Biochemist: The target is the acyl-coenzyme A thioesterase THEM4 from Chloroflexota, possibly just one domain of it.

Target sequence: MEKTTYQQPNSRYCFVCGVQNSFGLQLKFYDNGIDKVWTEYVIPEHFQGYPGVAHGGVIAAMLDEVCSRTAMIADSEHFMMTAKLDIKYRCPVPVGHPLNITGRLTKARDKILQAEGHIYLNEDTIAAQASVTLVDIPESTLDESKLEELGWEVISD

Starting design, a 67-residue minibinder: GPYAPDYEDEVANNPELLERAKKSPAFQAMVAGGDLSDEAMDLLAELPPEEIVFIIQAKSVYDRLNQ

Where is the site?

Structural biologist: Mainly on the target's strands, along Met80 to Leu85 and around Lys107, Arg109, Ile112 and Val135, with adjoining loops and a helix bearing Asp64 and Glu65. Every structure and binding change here is a computational prediction, not an observation. Each step mutates the best binder so far, the parent, and contact partners are the target's residues.

Biochemist: The first step puts phenylalanine in place of both Leu36 and Ser60. What do they touch?

Structural biologist: Leu36, in a loop, rests against the target's Gln114 and hydrogen-bonds through its backbone to Lys107; helical Ser60 hydrogen-bonds to Lys84. The calculation has no real preference, so the parent stays. Phe36 keeps its contacts and reaches Thr133, while Phe60 leans on Lys84, which the binder's Ile56 leaves. Gains and losses may cancel.

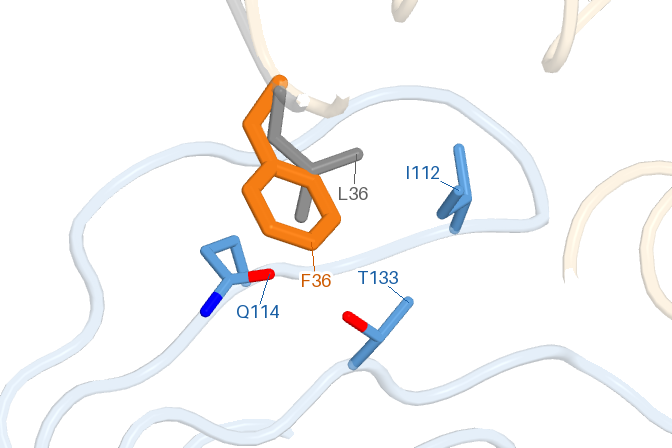
Phenylalanine in place of Leu36 near Ile112, Gln114 and Thr133, with the old side chain gray, the new one orange and target residues blue. Dashes in these pictures mark polar contacts in a single prediction; some don't hold up in repeat predictions, and the text doesn't count them.

Biochemist: What about asparagine in place of Asp42?

Structural biologist: Asp42, on the binder's fourth helix, forms a salt bridge with the target's Arg109. Predicted binding is about the same, and the mutation is set aside. Asn42 still hydrogen-bonds to Arg109, which suggests a neutral partner of similar shape can suffice.

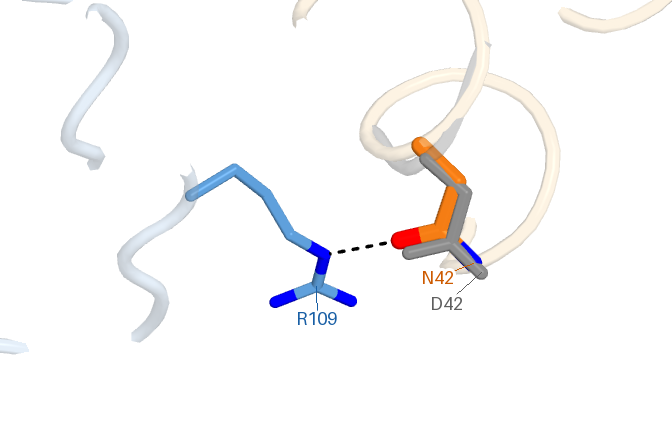
Asparagine in place of Asp42, with the target's Arg109.

Biochemist: And lysine in place of Tyr3?

Structural biologist: Tyr3, in the binder's N-terminal loop, lies against the target's Thr82. This variant is predicted to bind better and becomes the parent. Lys3 trades that contact for a salt bridge with Asp64, probably because its long, positive side chain suits the acidic helix.

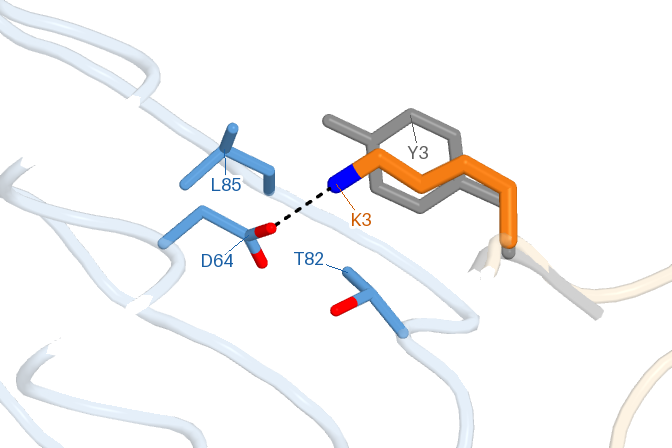
Lysine in place of Tyr3, with the target's Asp64, Thr82 and Leu85.

Biochemist: Nearby, how does arginine fare in place of Gly1?

Structural biologist: Gly1 makes a backbone hydrogen bond to the target's Asp64. The calculation disfavors arginine, so glycine stays. Arg1 contacts Asp64, Glu65 and Ser68 and forms a salt bridge with Glu65, but the backbone bond goes. Perhaps the new contacts don't repay the cost of pinning down a flexible end.

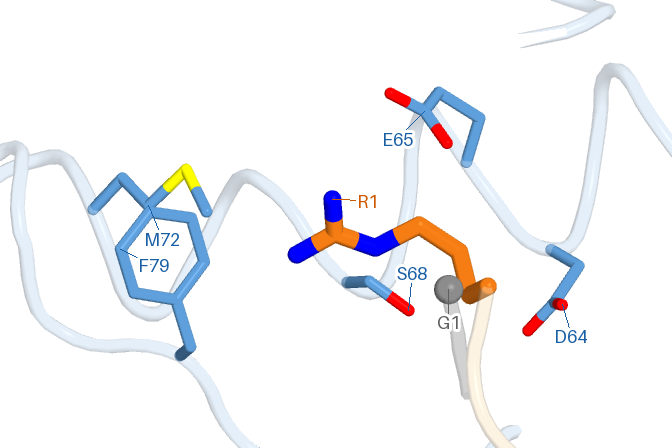
Arginine in place of Gly1, with the target's Asp64, Glu65 and Ser68.

Biochemist: Next is glutamate in place of Pro49.

Structural biologist: Pro49, at the start of the fifth helix, nestles against the target's Lys111, Asp136 and Pro138. The variant is predicted to bind far worse and is dropped. The model cannot place it reliably, so there are no new contacts to read, and the cause in this parent is uncertain.

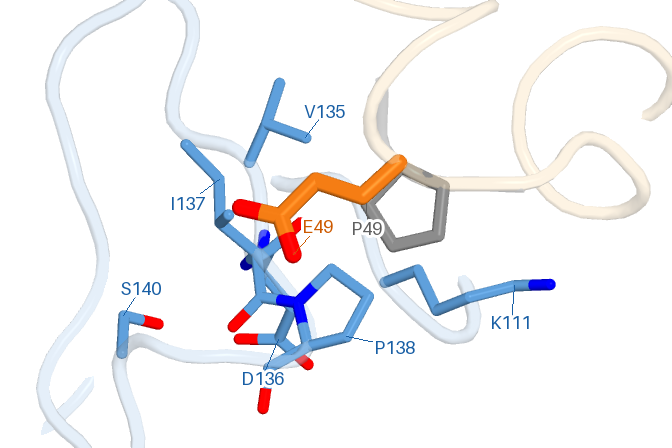
Glutamate in place of Pro49, overlaid on the parent's pose, near the target's Lys111, Asp136 and Pro138.

Biochemist: What of threonine in place of Asp42?

Structural biologist: Asp42 still pairs with the target's Arg109. Threonine is disfavored by the calculation and discarded, with no dependable binding geometry. Since asparagine is tolerated, lost charge alone seems an unlikely cause; a short, branched side chain may reach Arg109 poorly or strain the helix.

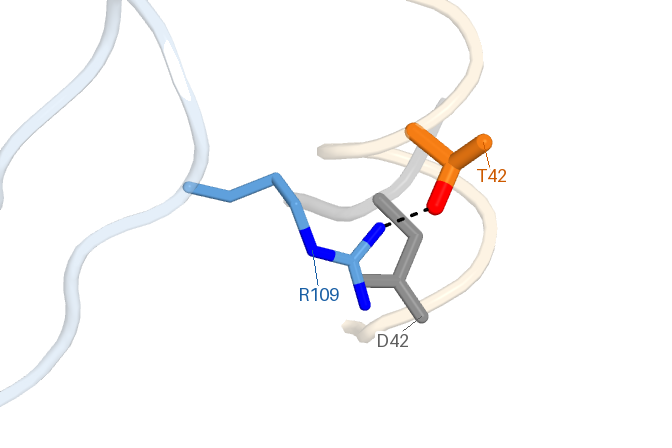
Threonine in place of Asp42, with the target's Arg109.

Biochemist: Suppose phenylalanine goes in place of Pro2?

Structural biologist: Pro2 sits on the target's Met81 and makes a backbone-to-backbone hydrogen bond with Thr82. The prediction is essentially unchanged, and proline stays. Phe2 keeps both interactions and adds Phe79 and Ile137. That extra nonpolar contact may only offset the loss of proline's rigidity.

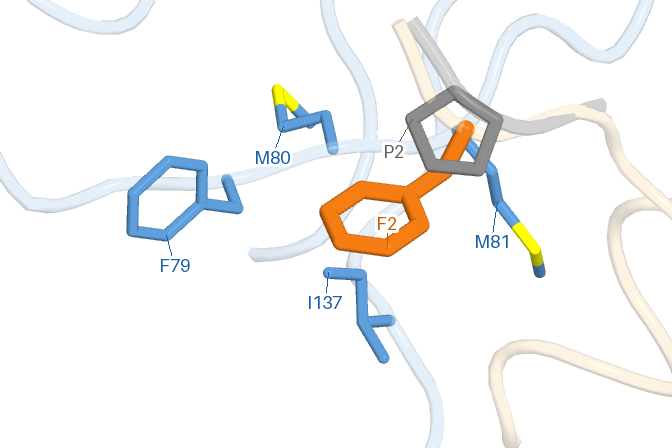
Phenylalanine in place of Pro2, with the target's Phe79, Met81 and Ile137.

Biochemist: Now two together: lysine in place of Pro2 and methionine in place of Val53.

Structural biologist: Pro2 holds Met81 and Thr82 as before, and Val53, on the fifth helix, meets the target's Val135. The pair is predicted to bind worse, so neither is kept. No trustworthy complex emerges. Lysine may suit the nonpolar patch poorly, or methionine may crowd Val135, but the effects can't be separated.

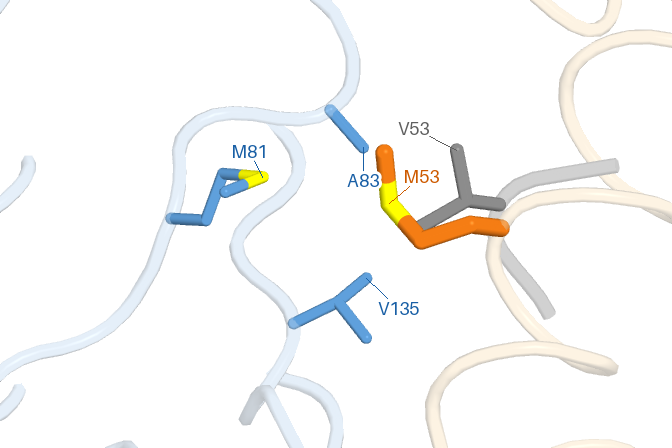
Methionine in place of Val53, with the target's Met81, Ala83 and Val135.

Biochemist: And isoleucine in place of Ser60?

Structural biologist: In this parent Ser60 only grazes the target's Lys84. The calculation disfavors the mutation, and serine remains. Ile60 does settle against Lys84, so the contacts don't explain the result. As with phenylalanine in the earlier pair, a bigger nonpolar group here brings no evident gain.

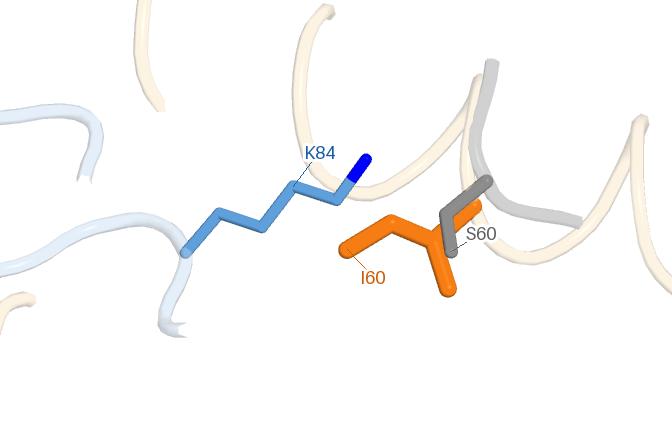
Isoleucine in place of Ser60, with the target's Lys84.

Biochemist: How about valine in place of Ala45?

Structural biologist: Ala45, on the fourth helix, tucks against the target's Arg109, and its backbone hydrogen-bonds to Lys111. Valine is strongly disfavored by the calculation and is not kept. The binder's position becomes uncertain; plausibly the branched side chain is too bulky for this close approach.

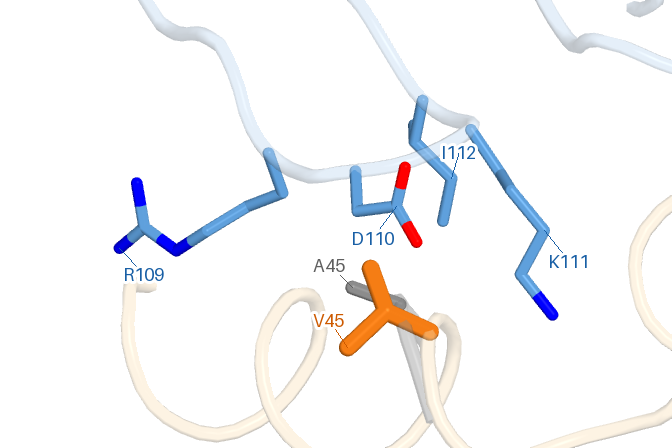
Valine in place of Ala45, with the target's Arg109, Asp110, Lys111 and Ile112.

Biochemist: Then serine in place of Ile56?

Structural biologist: Ile56, on the fifth helix, presses against the target's Lys84. With serine the design is predicted to bind much worse, so the parent stands. There is no convincing docked structure, but a small polar residue probably can't cover the hydrocarbon stem of that lysine.

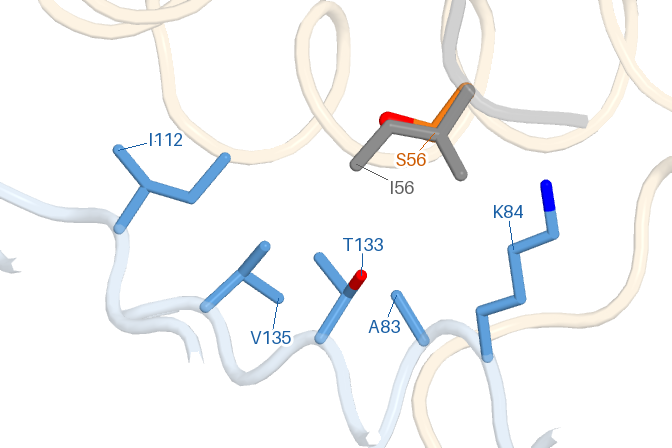
Serine in place of Ile56, with the target's Ala83, Lys84, Thr133 and Val135.

Biochemist: What happens with glutamate in place of Ala4?

Structural biologist: Ala4, in the N-terminal loop, fits against the target's Met81 and Ala83 and shares a backbone hydrogen bond with Thr82. Glutamate is predicted to bind worse and is left behind. Glu4 retains only Met81, suggesting that a long, charged side chain keeps the backbone from lying along the strand.

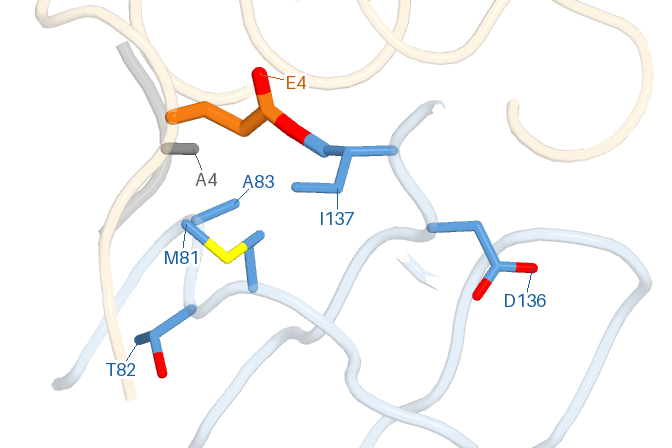
Glutamate in place of Ala4, with the target's Met81, Thr82 and Ala83.

Biochemist: This step has serine in place of Leu36 and proline in place of Leu44.

Structural biologist: Leu36 has its contacts with the target's Lys107 and Gln114, and Leu44, on the fourth helix, covers Ile112. The calculation heavily disfavors the pair, and both are dropped. No reliable arrangement is found. Proline is a natural suspect, since it disrupts helices and removes a large nonpolar side chain, but neither mutation is tested alone.

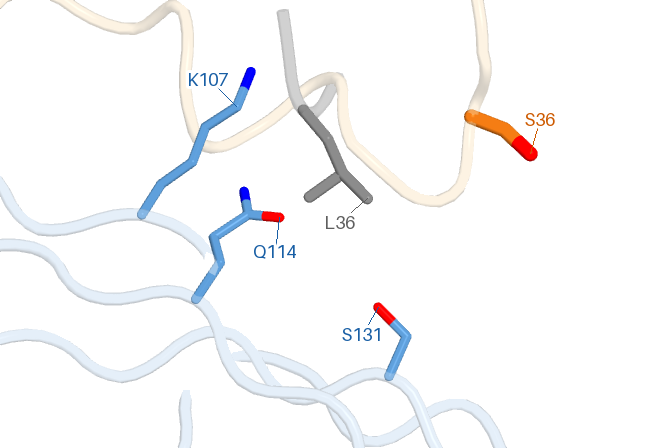
Serine in place of Leu36, overlaid on the parent's pose, near the target's Lys107, Gln114 and Ser131.

Biochemist: And aspartate in place of Leu36?

Structural biologist: The leucine again touches Gln114, with its backbone bonded to Lys107. Aspartate is favored by the calculation and joins Lys3 in the new parent. Asp36 keeps both contacts, and the binder's Pro2 gains the target's Met80. Negative charge may suit this lysine- and arginine-rich region, though no new salt bridge appears.

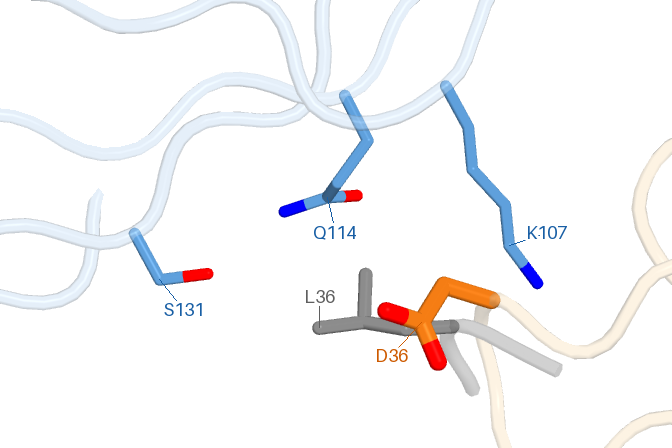
Aspartate in place of Leu36, with the target's Lys107, Gln114 and Ser131.

Biochemist: On this parent, what about glutamate in place of Pro49?

Structural biologist: Pro49 still meets the target's Lys111, Asp136 and Pro138. The variant is predicted to bind better and is carried forward. Glu49 keeps those partners and adds Val135, and the binder's Ile52 gains Lys111. Yet Glu49 sits near the like-charged Asp136, Pro2 leaves Met80, and Gly1 and Ala45 lose their backbone bonds, so the contacts don't clearly explain the gain. Only Asp36 distinguishes this from the earlier attempt, so the effect appears to depend on background.

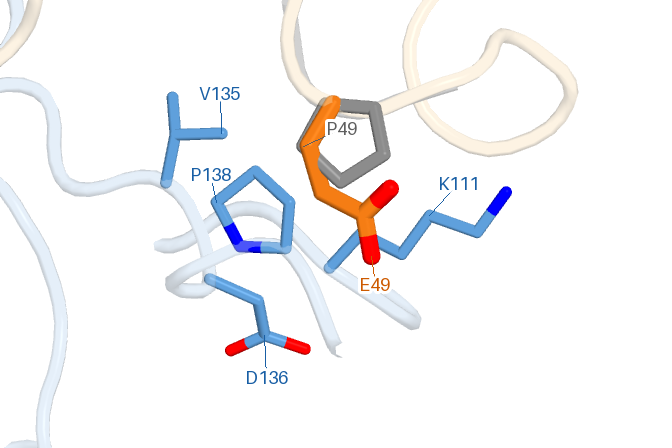
Glutamate in place of Pro49, with the target's Lys111, Val135, Asp136 and Pro138.

Biochemist: How does isoleucine do in place of Gln57?

Structural biologist: Gln57, on the fifth helix, hydrogen-bonds to the backbone of the target's Ala83. The calculation disfavors isoleucine, so glutamine stays. Ile57 merely brushes Ala83, while the binder's Pro5 loses Met81 and Ser60 loses its hydrogen bond to Lys84. The strand's backbone probably needs a polar partner here.

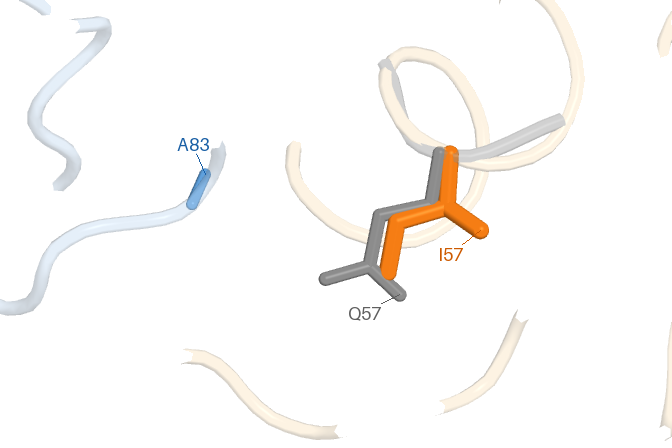
Isoleucine in place of Gln57, with the target's Ala83.

Biochemist: Now asparagine in place of Asp6, with valine in place of Ile56.

Structural biologist: Asp6, in a loop, has no lasting target contact; Ile56 now touches the target's Ala83, Lys84 and Thr133. Together the mutations are favored by the calculation, and both enter the parent. Asn6 also makes no steady contact, and Val56 keeps Lys84 and Thr133, while the binder's Met41 loses Leu113 and Ser60 its bond to Lys84. Valine, unlike serine, may preserve enough nonpolar surface, but the contacts don't explain the gain, and neither mutation can claim it alone.

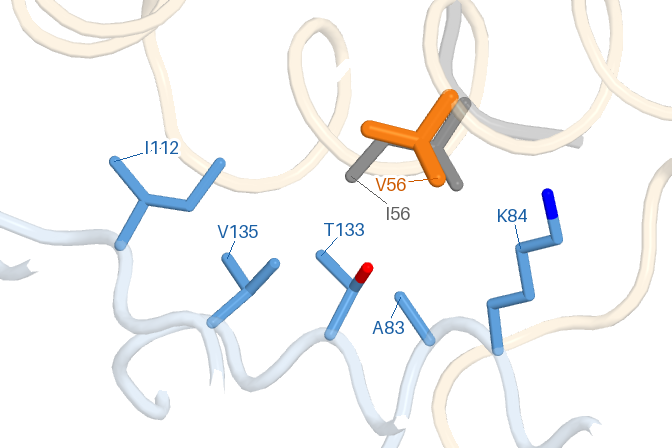
Valine in place of Ile56, with the target's Ala83, Lys84 and Thr133.

Biochemist: And arginine in place of Ala4?

Structural biologist: Ala4 still has the target's Met81 and Ala83, plus the backbone bond to Thr82. This variant is predicted to bind worse, and alanine stays. Arg4 touches only Thr82, without that bond, and the binder's Pro2 loses Met81. With both charges disfavored, size is probably the problem.

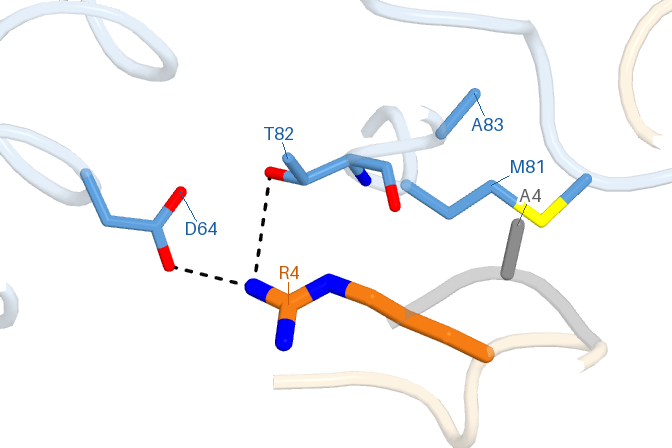
Arginine in place of Ala4, with the target's Asp64, Met81, Thr82 and Ala83.

Biochemist: Which design is best overall?

Structural biologist: The one carrying Lys3, Asn6, Asp36, Glu49 and Val56. It is predicted to bind far better than the start, with a confidently modelled interface.

Final design: GPKAPNYEDEVANNPELLERAKKSPAFQAMVAGGDDSDEAMDLLAELPEEEIVFIVQAKSVYDRLNQ

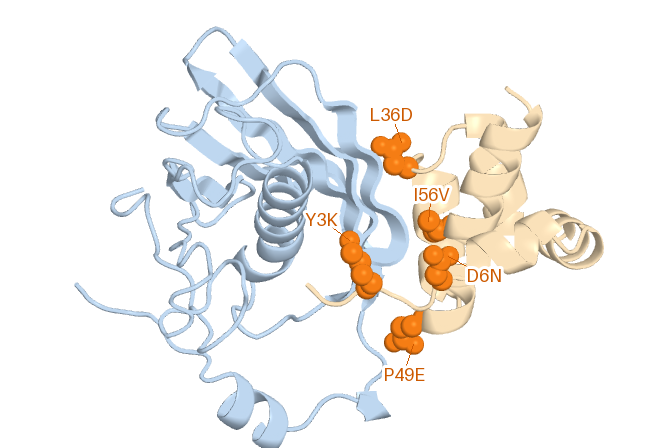
The whole final complex, target pale blue and binder pale orange, with side chains that differ from the start as orange spheres.

Biochemist: So what does this target want from a binder?

Structural biologist: Along the target's Met81 to Ala83, the predictions favor a close-lying backbone, with proline or phenylalanine at binder position 2, a small Ala4, and Gln57 for its hydrogen bond. They also favor Lys3, though its salt bridge is not among the final contacts.

Opposite the target's Lys84, Lys107 and Arg109, the modelled interface uses the binder's Asp35, Asp38 and Asp42, with asparagine tolerated at 42 and aspartate favored at 36. Nonpolar Met41, Leu44, Ile52, Val53 and Val56 cover the target's Ile112, Thr133, Val135 and nearby lysine stems. Glu49 is favored only with Asp36 present.

The predictions argue against arginine at binder position 1, long charged residues at 4, threonine at 42, valine at 45, serine at 56, isoleucine at 57 or 60, and probably proline within the fourth helix. They favor close fit and well-placed polar groups over simply adding contacts.